Researcher: The binder, a nanobody, covers an acidic patch of helices and loops on a carrier domain-containing protein from Nocardia.

The target: MTQSTEIDADIRDAMVDIVAGVLELDAAEISWNGDFREDYDADSLQGIQILAALERRFGIIISPERLPEMVTLASTYALVLEALAEAGGGNGAR

The starting nanobody: QVQLQESGGGLVQAGGSLRLSCAASGNSFHKYRTGWYRQAPGKEREFVAAIGRRGKTQYADSVKGRFTISRDNAKNTVYLQMNSLKPEDTAVYYCASRRRTYWGQGTQVTVSS

Modelled complex:
Amino acid sequence: MTQSTEIDADIRDAMVDIVAGVLELDAAEISWNGDFREDYDADSLQGIQILAALERRFGIIISPERLPEMVTLASTYALVLEALAEAGGGNGAR
Amino acid sequence: QVQLQESGGGLVQAGGSLRLSCAASGNSFHKYRTGWYRQAPGKEREFVAAIGRRGKTQYADSVKGRFTISRDNAKNTVYLQMNSLKPEDTAVYYCASRRRTYWGQGTQVTVSS
């Protein structure tokens, strides 16, 4: 198992911009462990919007079945990394 | 049909304290994130602090350790306790709720050196 102590800043910053944009908040309001639903009032449509924006920005596919795992920037980042690894090793999104 | 009203602003010397209040109409106020924002003359409005529906708080870096946001659900009121005030904190302070759809009229805070 490979662990990294570093978060990819380019991925993080892009994710923050996407999430803040969908939630209509300033990027400064979004914390790494903030709960999208409980802390930022995200609803189901906004969850889908975040997923779609991530797919477009990173050229990845994330199954809608994984939406319940998209709780925070931290958990969403893990999904993005998984999807990036799958895209590099398999069928690309496009 | 939500109305927000800020109060508690005023003139204070640097190093002093103020407590701002944001009172809202409606039974569901505590179910939504409420934030404080501020705007100094000639500058864009900026985030100060927010409290989520579970009570989790977040602060702008410039105010961490000096400001505390809290909520009293029984009174439908959110507070911003501002300590160790600096002249740079001079601004009109606004509260906003639910995706910044509802805004108060603002309360002036002036910190003299």
């Amino acid at each position: 198992m490979t662990q990294s102590t570093e978060i990819d800043a380019d991925i993080r910053d892009a994710m923050v911009d996407i999430v803040a944009g969908v939630l209509e908040l300033d990027a400064a309001e979004i914390s790494w462990n903030g709960d999208f639903r409980e802390d930022y009032d995200a609803d189901s449509l906004q969850g889908i919007q975040i997923l779609a924006a991530l797919e477009r920005r990173f050229g990845i596919i994330i199954s809608p079945e994984r939406l319940p795992e998209m709780v925070t920037l931290a958990s969403t980042y893990a999904l993005v990394l998984e999807a990036l690894a799958e895209a590099g090793g398999g069928n690309g999104a496009r | 049909q939500v109305q927000l009203q800020e109060s508690g602003g005023g003139l204070v010397q640097a190093g002093g304290s103020l407590r701002l209040s944001c009172a809202a109409s409606g039974n569901s106020f505590h179910k939504y994130r409420t934030g404080w924002y501020r705007q100094a003359p000639g500058k864009e409005r900026e985030f100060v602090a927010a409290i989520g529906r579970r009570g989790k708080t977040q602060y702008a870096d410039s105010v961490k350790g000096r400001f505390t946001i809290s909520r009293d659900n029984a009174k439908n009121t959110v507070y911003l306790q501002m300590n160790s005030l600096k002249p740079e904190d001079t601004a009109v302070y606004y509260c906003a709720s639910r995706r910044r759809t509802y805004w108060g009229q603002g309360t002036q805070v002036t910190v003299s050196s």

Modeller: Numbering is sequential along each chain, with no antibody scheme. Every structure and outcome here is predicted; nothing has been measured.

Researcher: Is the Tyr32Leu, Arg33His, Arg98Gly candidate worse at binding than the starting design?

Modeller: Yes, it is predicted to be worse, with no reliable pose. In CDR1, Tyr32 rests on target Asp41, while Arg33 forms a salt bridge to target Glu29 and touches Asp39, Tyr40 and Asp41. CDR3's Arg98 only grazes the target. Histidine may be too short to replace Arg33.

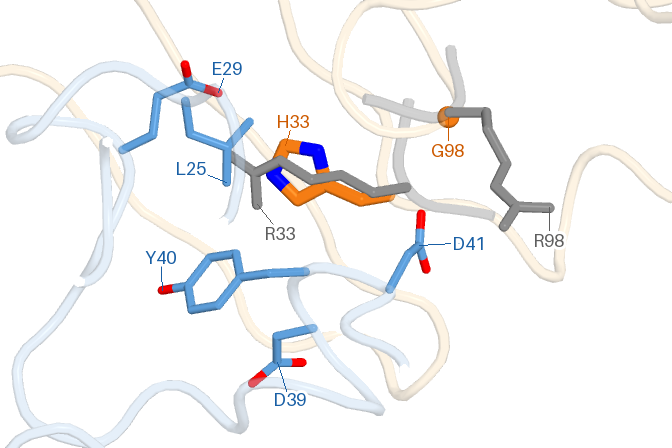
Arg33His and Arg98Gly near target Glu29 and Asp41, with old side chains gray, new ones orange and target residues blue. Only one of the repeated predictions is pictured each time, with dashes for its possible hydrogen bonds; some don't hold up in repeat predictions, and the text doesn't count them.

Researcher: How does binding shift, if at all, with Lys31Gln and Arg99Tyr?

Modeller: It doesn't shift appreciably in the prediction. CDR1 position 31 skims target Asp41 either way. In CDR3, tyrosine loses Arg99's bonds to target Asp43 and Gln46, so those seem dispensable.

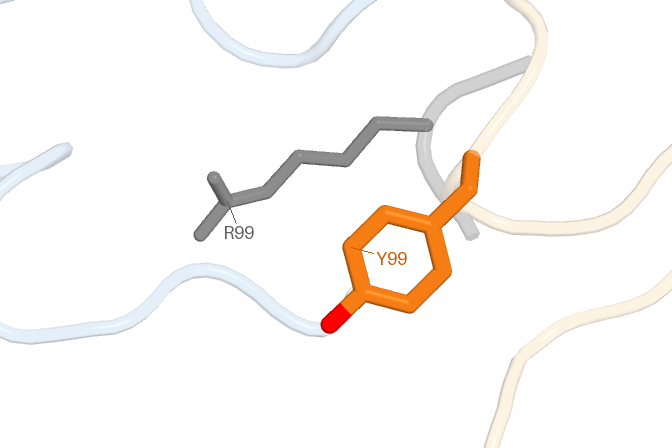
Arg99Tyr, with the old binder laid onto the new pose and no target residue close enough to draw.

Researcher: Do Arg53Tyr and Lys56Ile help or hurt?

Modeller: They hurt the predicted binding, and placement becomes uncertain. These CDR2 residues form salt bridges to target Glu38 and Asp39 respectively, which neither replacement can do.

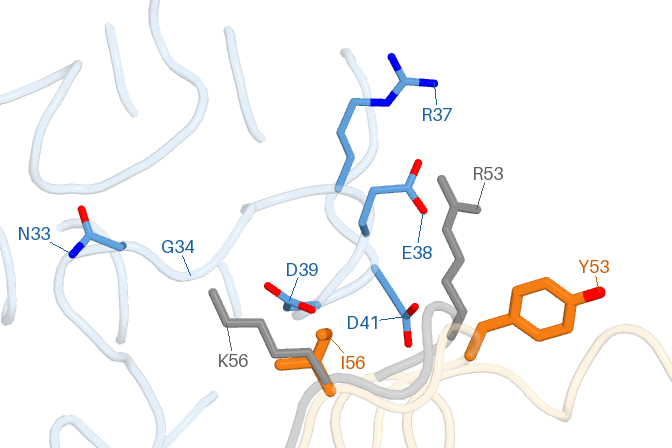
Lys56Ile and Arg53Tyr near target Glu38 and Asp39.

Researcher: With Lys31Arg, Gln58His and Arg100Phe, is the binder stronger or weaker?

Modeller: Much weaker, as modelled, with no dependable pose. CDR2's Gln58 hydrogen-bonds to target Ala28, Glu29 and Tyr40, and CDR3's Arg100 to Glu24 and Asp26. Disturbing both polar networks may be too costly.

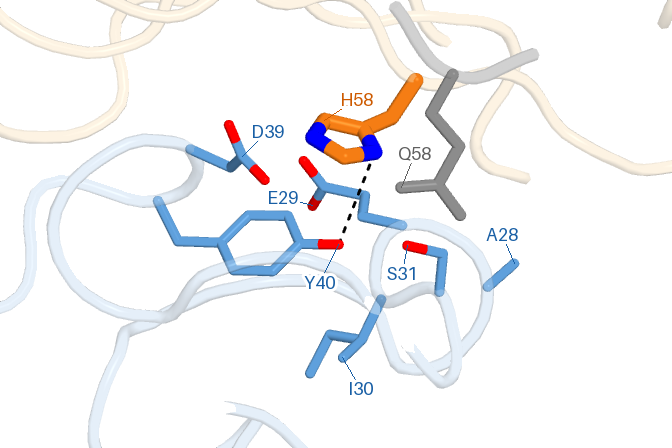
Gln58His near target Ala28, Glu29 and Tyr40.

Researcher: Do Arg33Tyr and Arg53Leu weaken the interaction?

Modeller: No, the computed interaction is essentially unaffected. Tyr33 hydrogen-bonds to target Glu29 and lies against Leu25 and Tyr40, while Leu53 leans on target Glu38 and Asp41. New packing may offset the lost salt bridges.

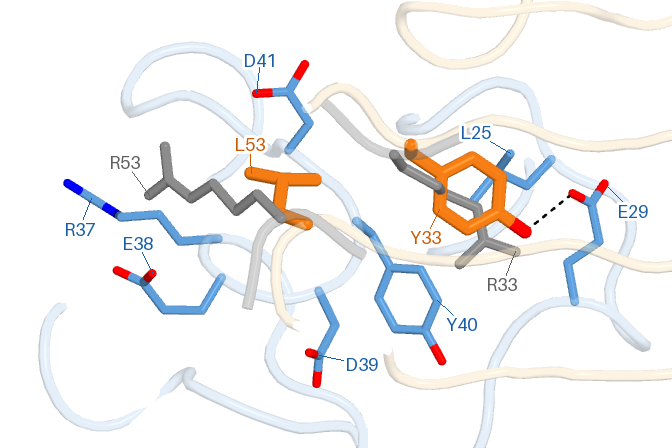
Arg33Tyr and Arg53Leu near target Leu25, Glu29 and Glu38.

Researcher: Is the Arg33Asn, Lys56Ile candidate worse than the running best, still the starting design?

Modeller: Yes, far worse in the prediction, and it cannot be placed reliably. Asparagine probably falls short of target Glu29, and isoleucine offers target Asp39 no polar partner.

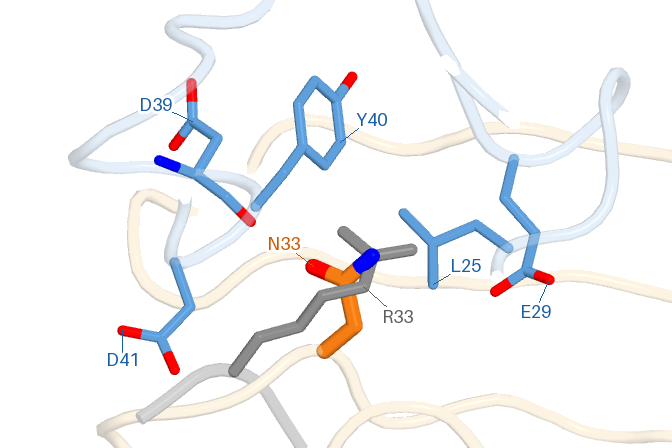
Arg33Asn near target Glu29 and Tyr40.

Researcher: How does binding shift with Lys56Gln and Gln58Leu?

Modeller: Downward, in the model, with an unresolved pose. Lys56's salt bridge to target Asp39 is removed, and leucine cannot make Gln58's side-chain hydrogen bonds. Either could matter.

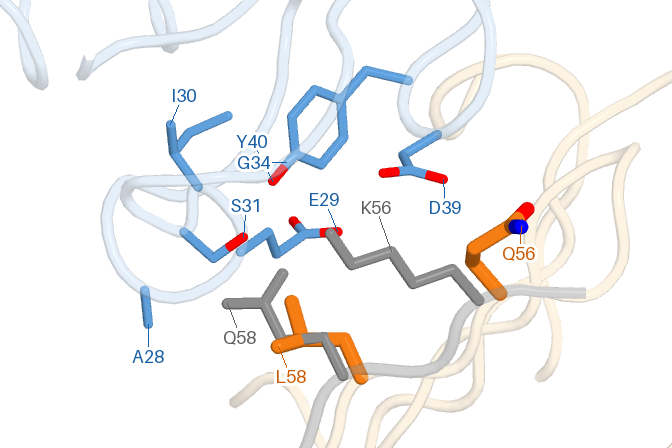
Gln58Leu and Lys56Gln near target Glu29 and Asp39.

Researcher: Do Arg33Lys and Lys56Pro help or hurt?

Modeller: They hurt predicted binding badly, leaving no trustworthy pose. Lysine keeps the charge but has fewer hydrogen-bond donors than arginine. Proline cannot bond to target Asp39 and may distort CDR2.

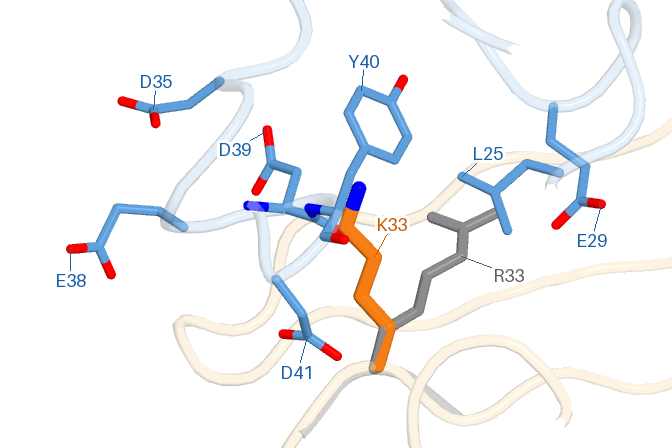
Arg33Lys near target Glu29 and Asp39, with the variant laid onto the earlier design's pose.

Researcher: Would Gly52Ser and Arg53Lys make a stronger or weaker binder?

Modeller: A much stronger one is predicted, and it becomes the running best. In CDR2, Ser52 sits against target Asp39, which glycine only brushed. Lys53 touches target Glu38 without the old salt bridge. Serine may fill a small gap, though these modest changes hardly explain so large a gain.

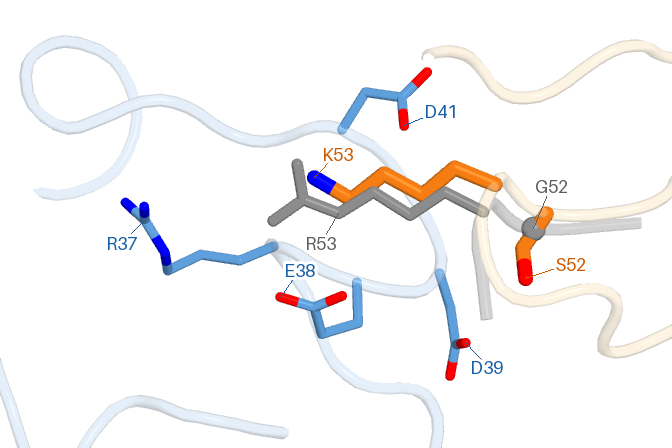
Arg53Lys and Gly52Ser near target Glu38 and Asp39.

Researcher: Do Arg33Asn, Ser52Tyr and Arg100Asn weaken the interaction?

Modeller: Yes, the modelled interaction weakens greatly, and no clear pose emerges. Both arginines form salt bridges to target Glu29 in the running best, and tyrosine may crowd target Asp39.

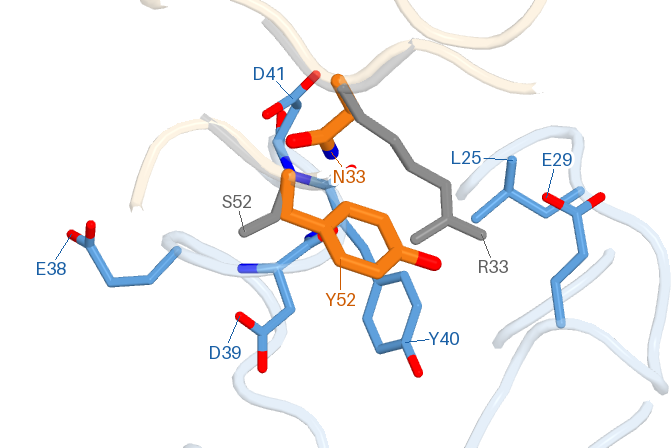
Arg33Asn and Ser52Tyr near target Glu29 and Asp39, with the variant laid onto the earlier design's pose.

Researcher: Is the Arg33Trp, Arg54Asn candidate worse than the running best?

Modeller: Yes, far worse by prediction, with its position in doubt. CDR2's Arg54 touches target Glu38 and pairs with Asp39. Asparagine drops that charge, and tryptophan may fit poorly beside target Glu29.

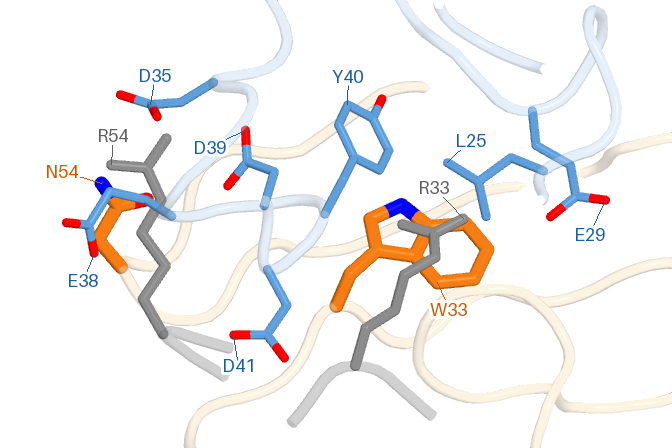
Arg33Trp and Arg54Asn near target Glu29, Glu38 and Asp39.

Researcher: How does binding shift with Arg33Leu, Lys53Tyr and Lys56Arg?

Modeller: Sharply downward, as computed. Leu33 touches target Leu25 but loses Glu29 and Tyr40, and Tyr53 lets go of target Glu38. Arg56 keeps the salt bridge to target Asp39, so the other two edits are likelier causes.

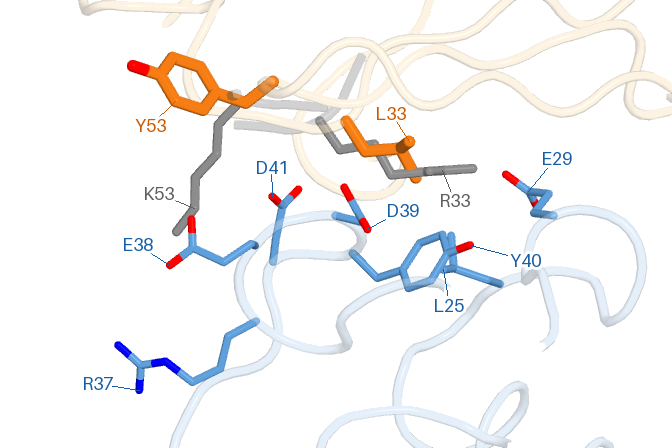
Arg33Leu and Lys53Tyr near target Leu25, Glu29 and Glu38.

Researcher: Do Ser28Ile, Arg99Asn and Arg100His help or hurt?

Modeller: They help predicted binding, and all three join the running best. CDR1 position 28 makes no lasting contact either way. Asn99 keeps target Leu25 and bonds to Tyr40's backbone instead of Asp41 and Gln46. His100 gives up salt bridges to target Asp26 and Glu29, but hydrogen-bonds to Glu29 and nestles against Glu24 and Leu25. Compact polar side chains may fit this loop better.

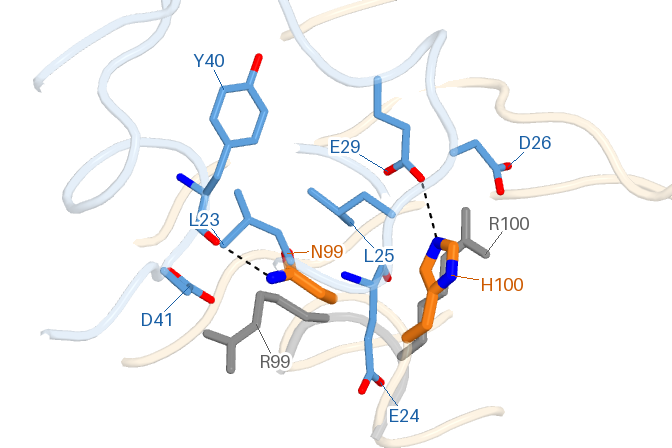
Arg99Asn and Arg100His near target Glu24, Leu25, Glu29 and Tyr40.

Researcher: With Ser52Gln and Asn99Asp, is the binder stronger or weaker?

Modeller: Far weaker in the prediction, without a credible pose. Glutamine may be too long beside target Asp39. Aspartate replaces Asn99's hydrogen-bond donor with a negative charge facing an acidic surface.

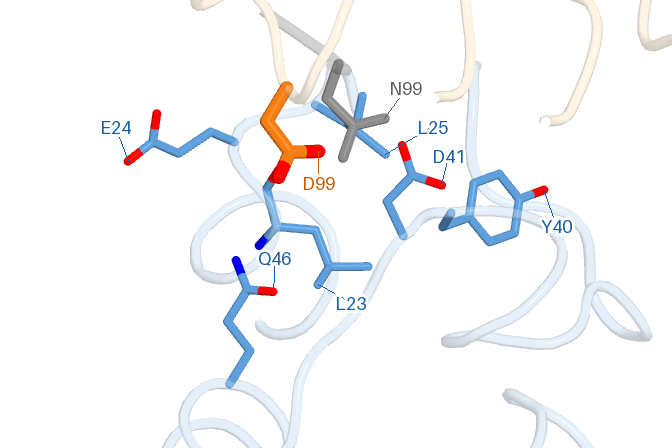
Asn99Asp near target Leu25, Tyr40 and Asp41, with the variant laid onto the earlier design's pose.

Researcher: Do Gln58Tyr and Asn99Ile weaken the interaction?

Modeller: Yes, the predicted interaction weakens greatly. Tyr58 trades a bond to target Glu29's backbone for contacts with Asp39 and Tyr40. Ile99 loses the bond to target Tyr40, and the binder's His100 loses Leu25 and Glu29, suggesting that CDR3 is unseated.

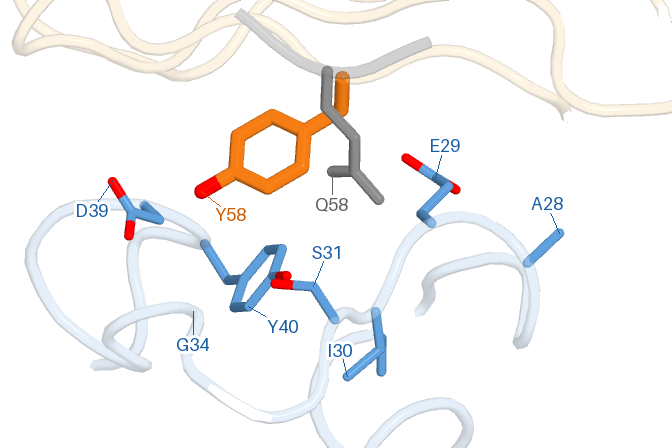
Gln58Tyr near target Glu29, Asp39 and Tyr40.

Researcher: Is the Tyr32Asp, Asn99Arg candidate worse than the running best?

Modeller: Yes, it is modelled as worse. Position 32 only skims target Asp41, though aspartate could be repelled there. Arg99 touches target Glu24 but loses Asn99's hold on Leu25 and Tyr40, which may outweigh its favorable charge.

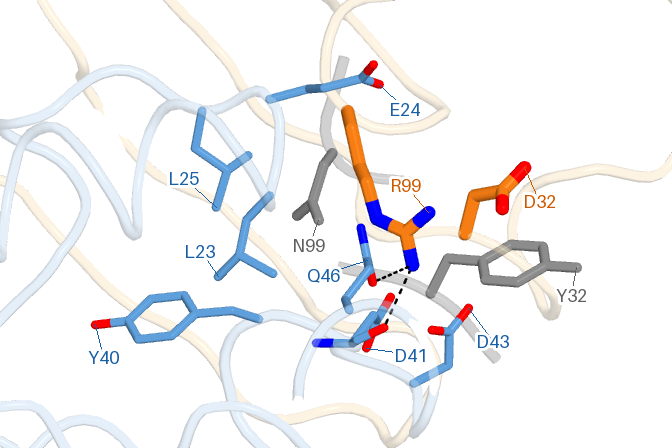
Asn99Arg and Tyr32Asp near target Glu24, Tyr40 and Asp41.

Researcher: How does binding shift with Tyr32Leu, Ser52Asn and Arg54Phe?

Modeller: Predicted binding stays about level, so the running best stands. Leu32 remains peripheral. Asn52 adds hydrogen bonds to target Glu38 and Asp39, perhaps compensating as Phe54 keeps Arg54's packing on Glu38 but loses its salt bridge there.

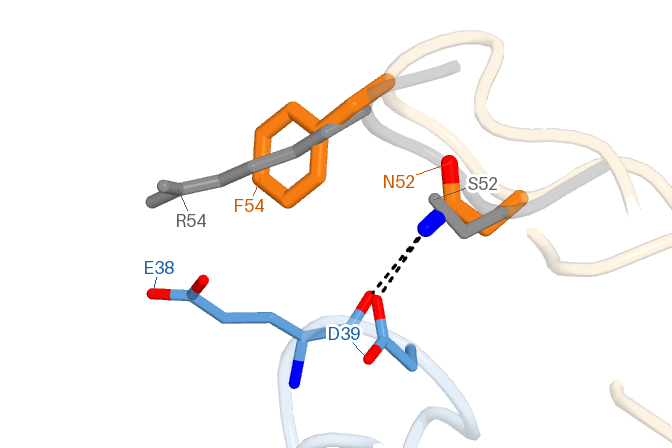
Ser52Asn and Arg54Phe near target Glu38 and Asp39.

Researcher: Do Thr34Ser and Lys56Asn help or hurt?

Modeller: They help, by prediction, and both enter the running best. CDR1 position 34 has no stable target contact before or after. Asn56 exchanges the salt bridge to target Asp39 for hydrogen bonds to Asp39 and Glu38's backbone. The binder's Ser52 and Lys53 also gain hydrogen bonds, so CDR2 may sit closer.

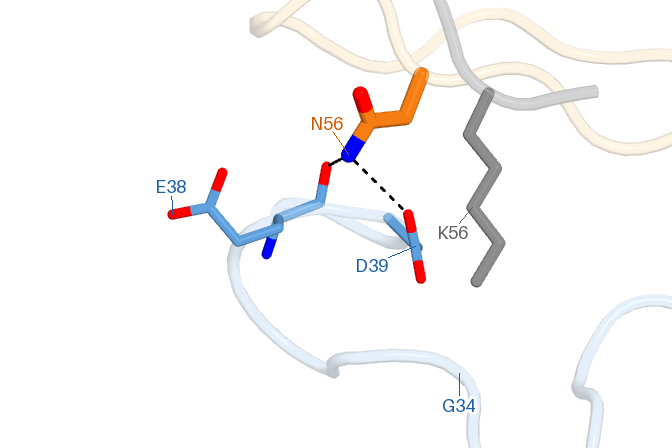
Lys56Asn near target Gly34, Glu38 and Asp39.

Researcher: Would Arg33Lys and Arg54Glu make a stronger or weaker binder?

Modeller: A far weaker one is expected, and no convincing pose appears. Lysine may not sustain Arg33's many contacts, and Glu54 would put a like charge beside target Glu38, Arg54's partner.

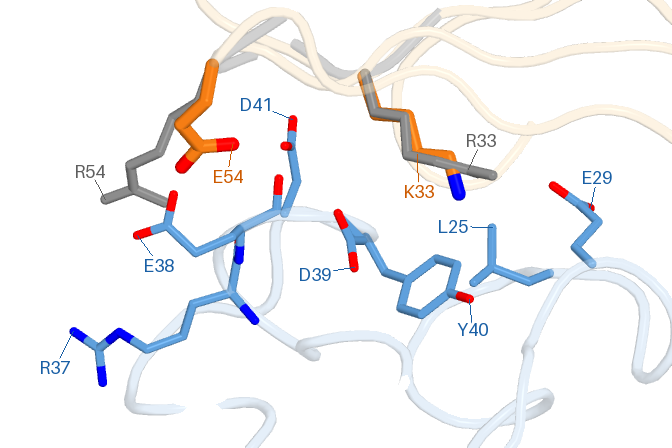
Arg33Lys and Arg54Glu near target Glu29 and Glu38, with the variant laid onto the earlier design's pose.

Researcher: Which design comes out best overall?

Modeller: The one carrying Ser28Ile, Thr34Ser, Gly52Ser, Arg53Lys, Lys56Asn, Arg99Asn and Arg100His. It is predicted to bind far better than the start, with a confidently modelled interface.

Its sequence: QVQLQESGGGLVQAGGSLRLSCAASGNIFHKYRSGWYRQAPGKEREFVAAISKRGNTQYADSVKGRFTISRDNAKNTVYLQMNSLKPEDTAVYYCASRNHTYWGQGTQVTVSS

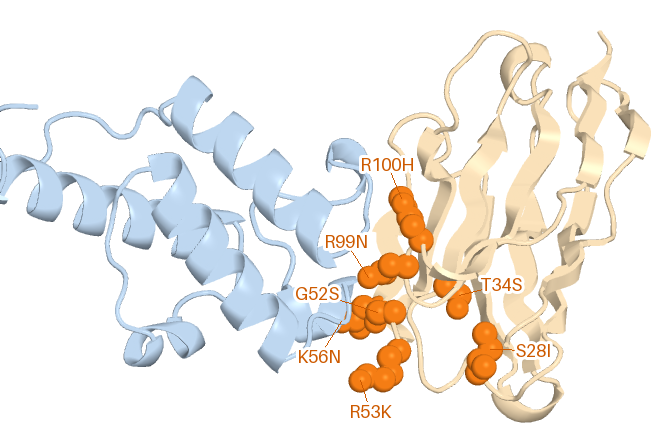
The whole final complex, with the target pale blue, the binder pale orange and side chains that differ from the start as orange spheres.

Researcher: What does this target want from a binder?

Modeller: The predictions favor well-fitted hydrogen-bonding groups over simply more positive charge, though edits come in groups, so individual credit is inferred. The binder's Arg33 spans target Glu29 and Asp39 through Asp41, and only tyrosine replaces it in a candidate that holds level. Framework Tyr37 and Phe47, never edited, also meet target Glu29.

Against target Glu38 and Asp39, the favored CDR2 has small polar Ser52 and Asn56, alongside Lys53, Arg54 and Gln58. In CDR3, compact Asn99 and His100 hold the target from Leu23 to Asp26, and also reach Tyr40 and Glu29.

The predictions argue against new acidic residues at binder positions 32, 54 and 99, long or bulky side chains at 52, isoleucine or proline at 56, and replacing Gln58.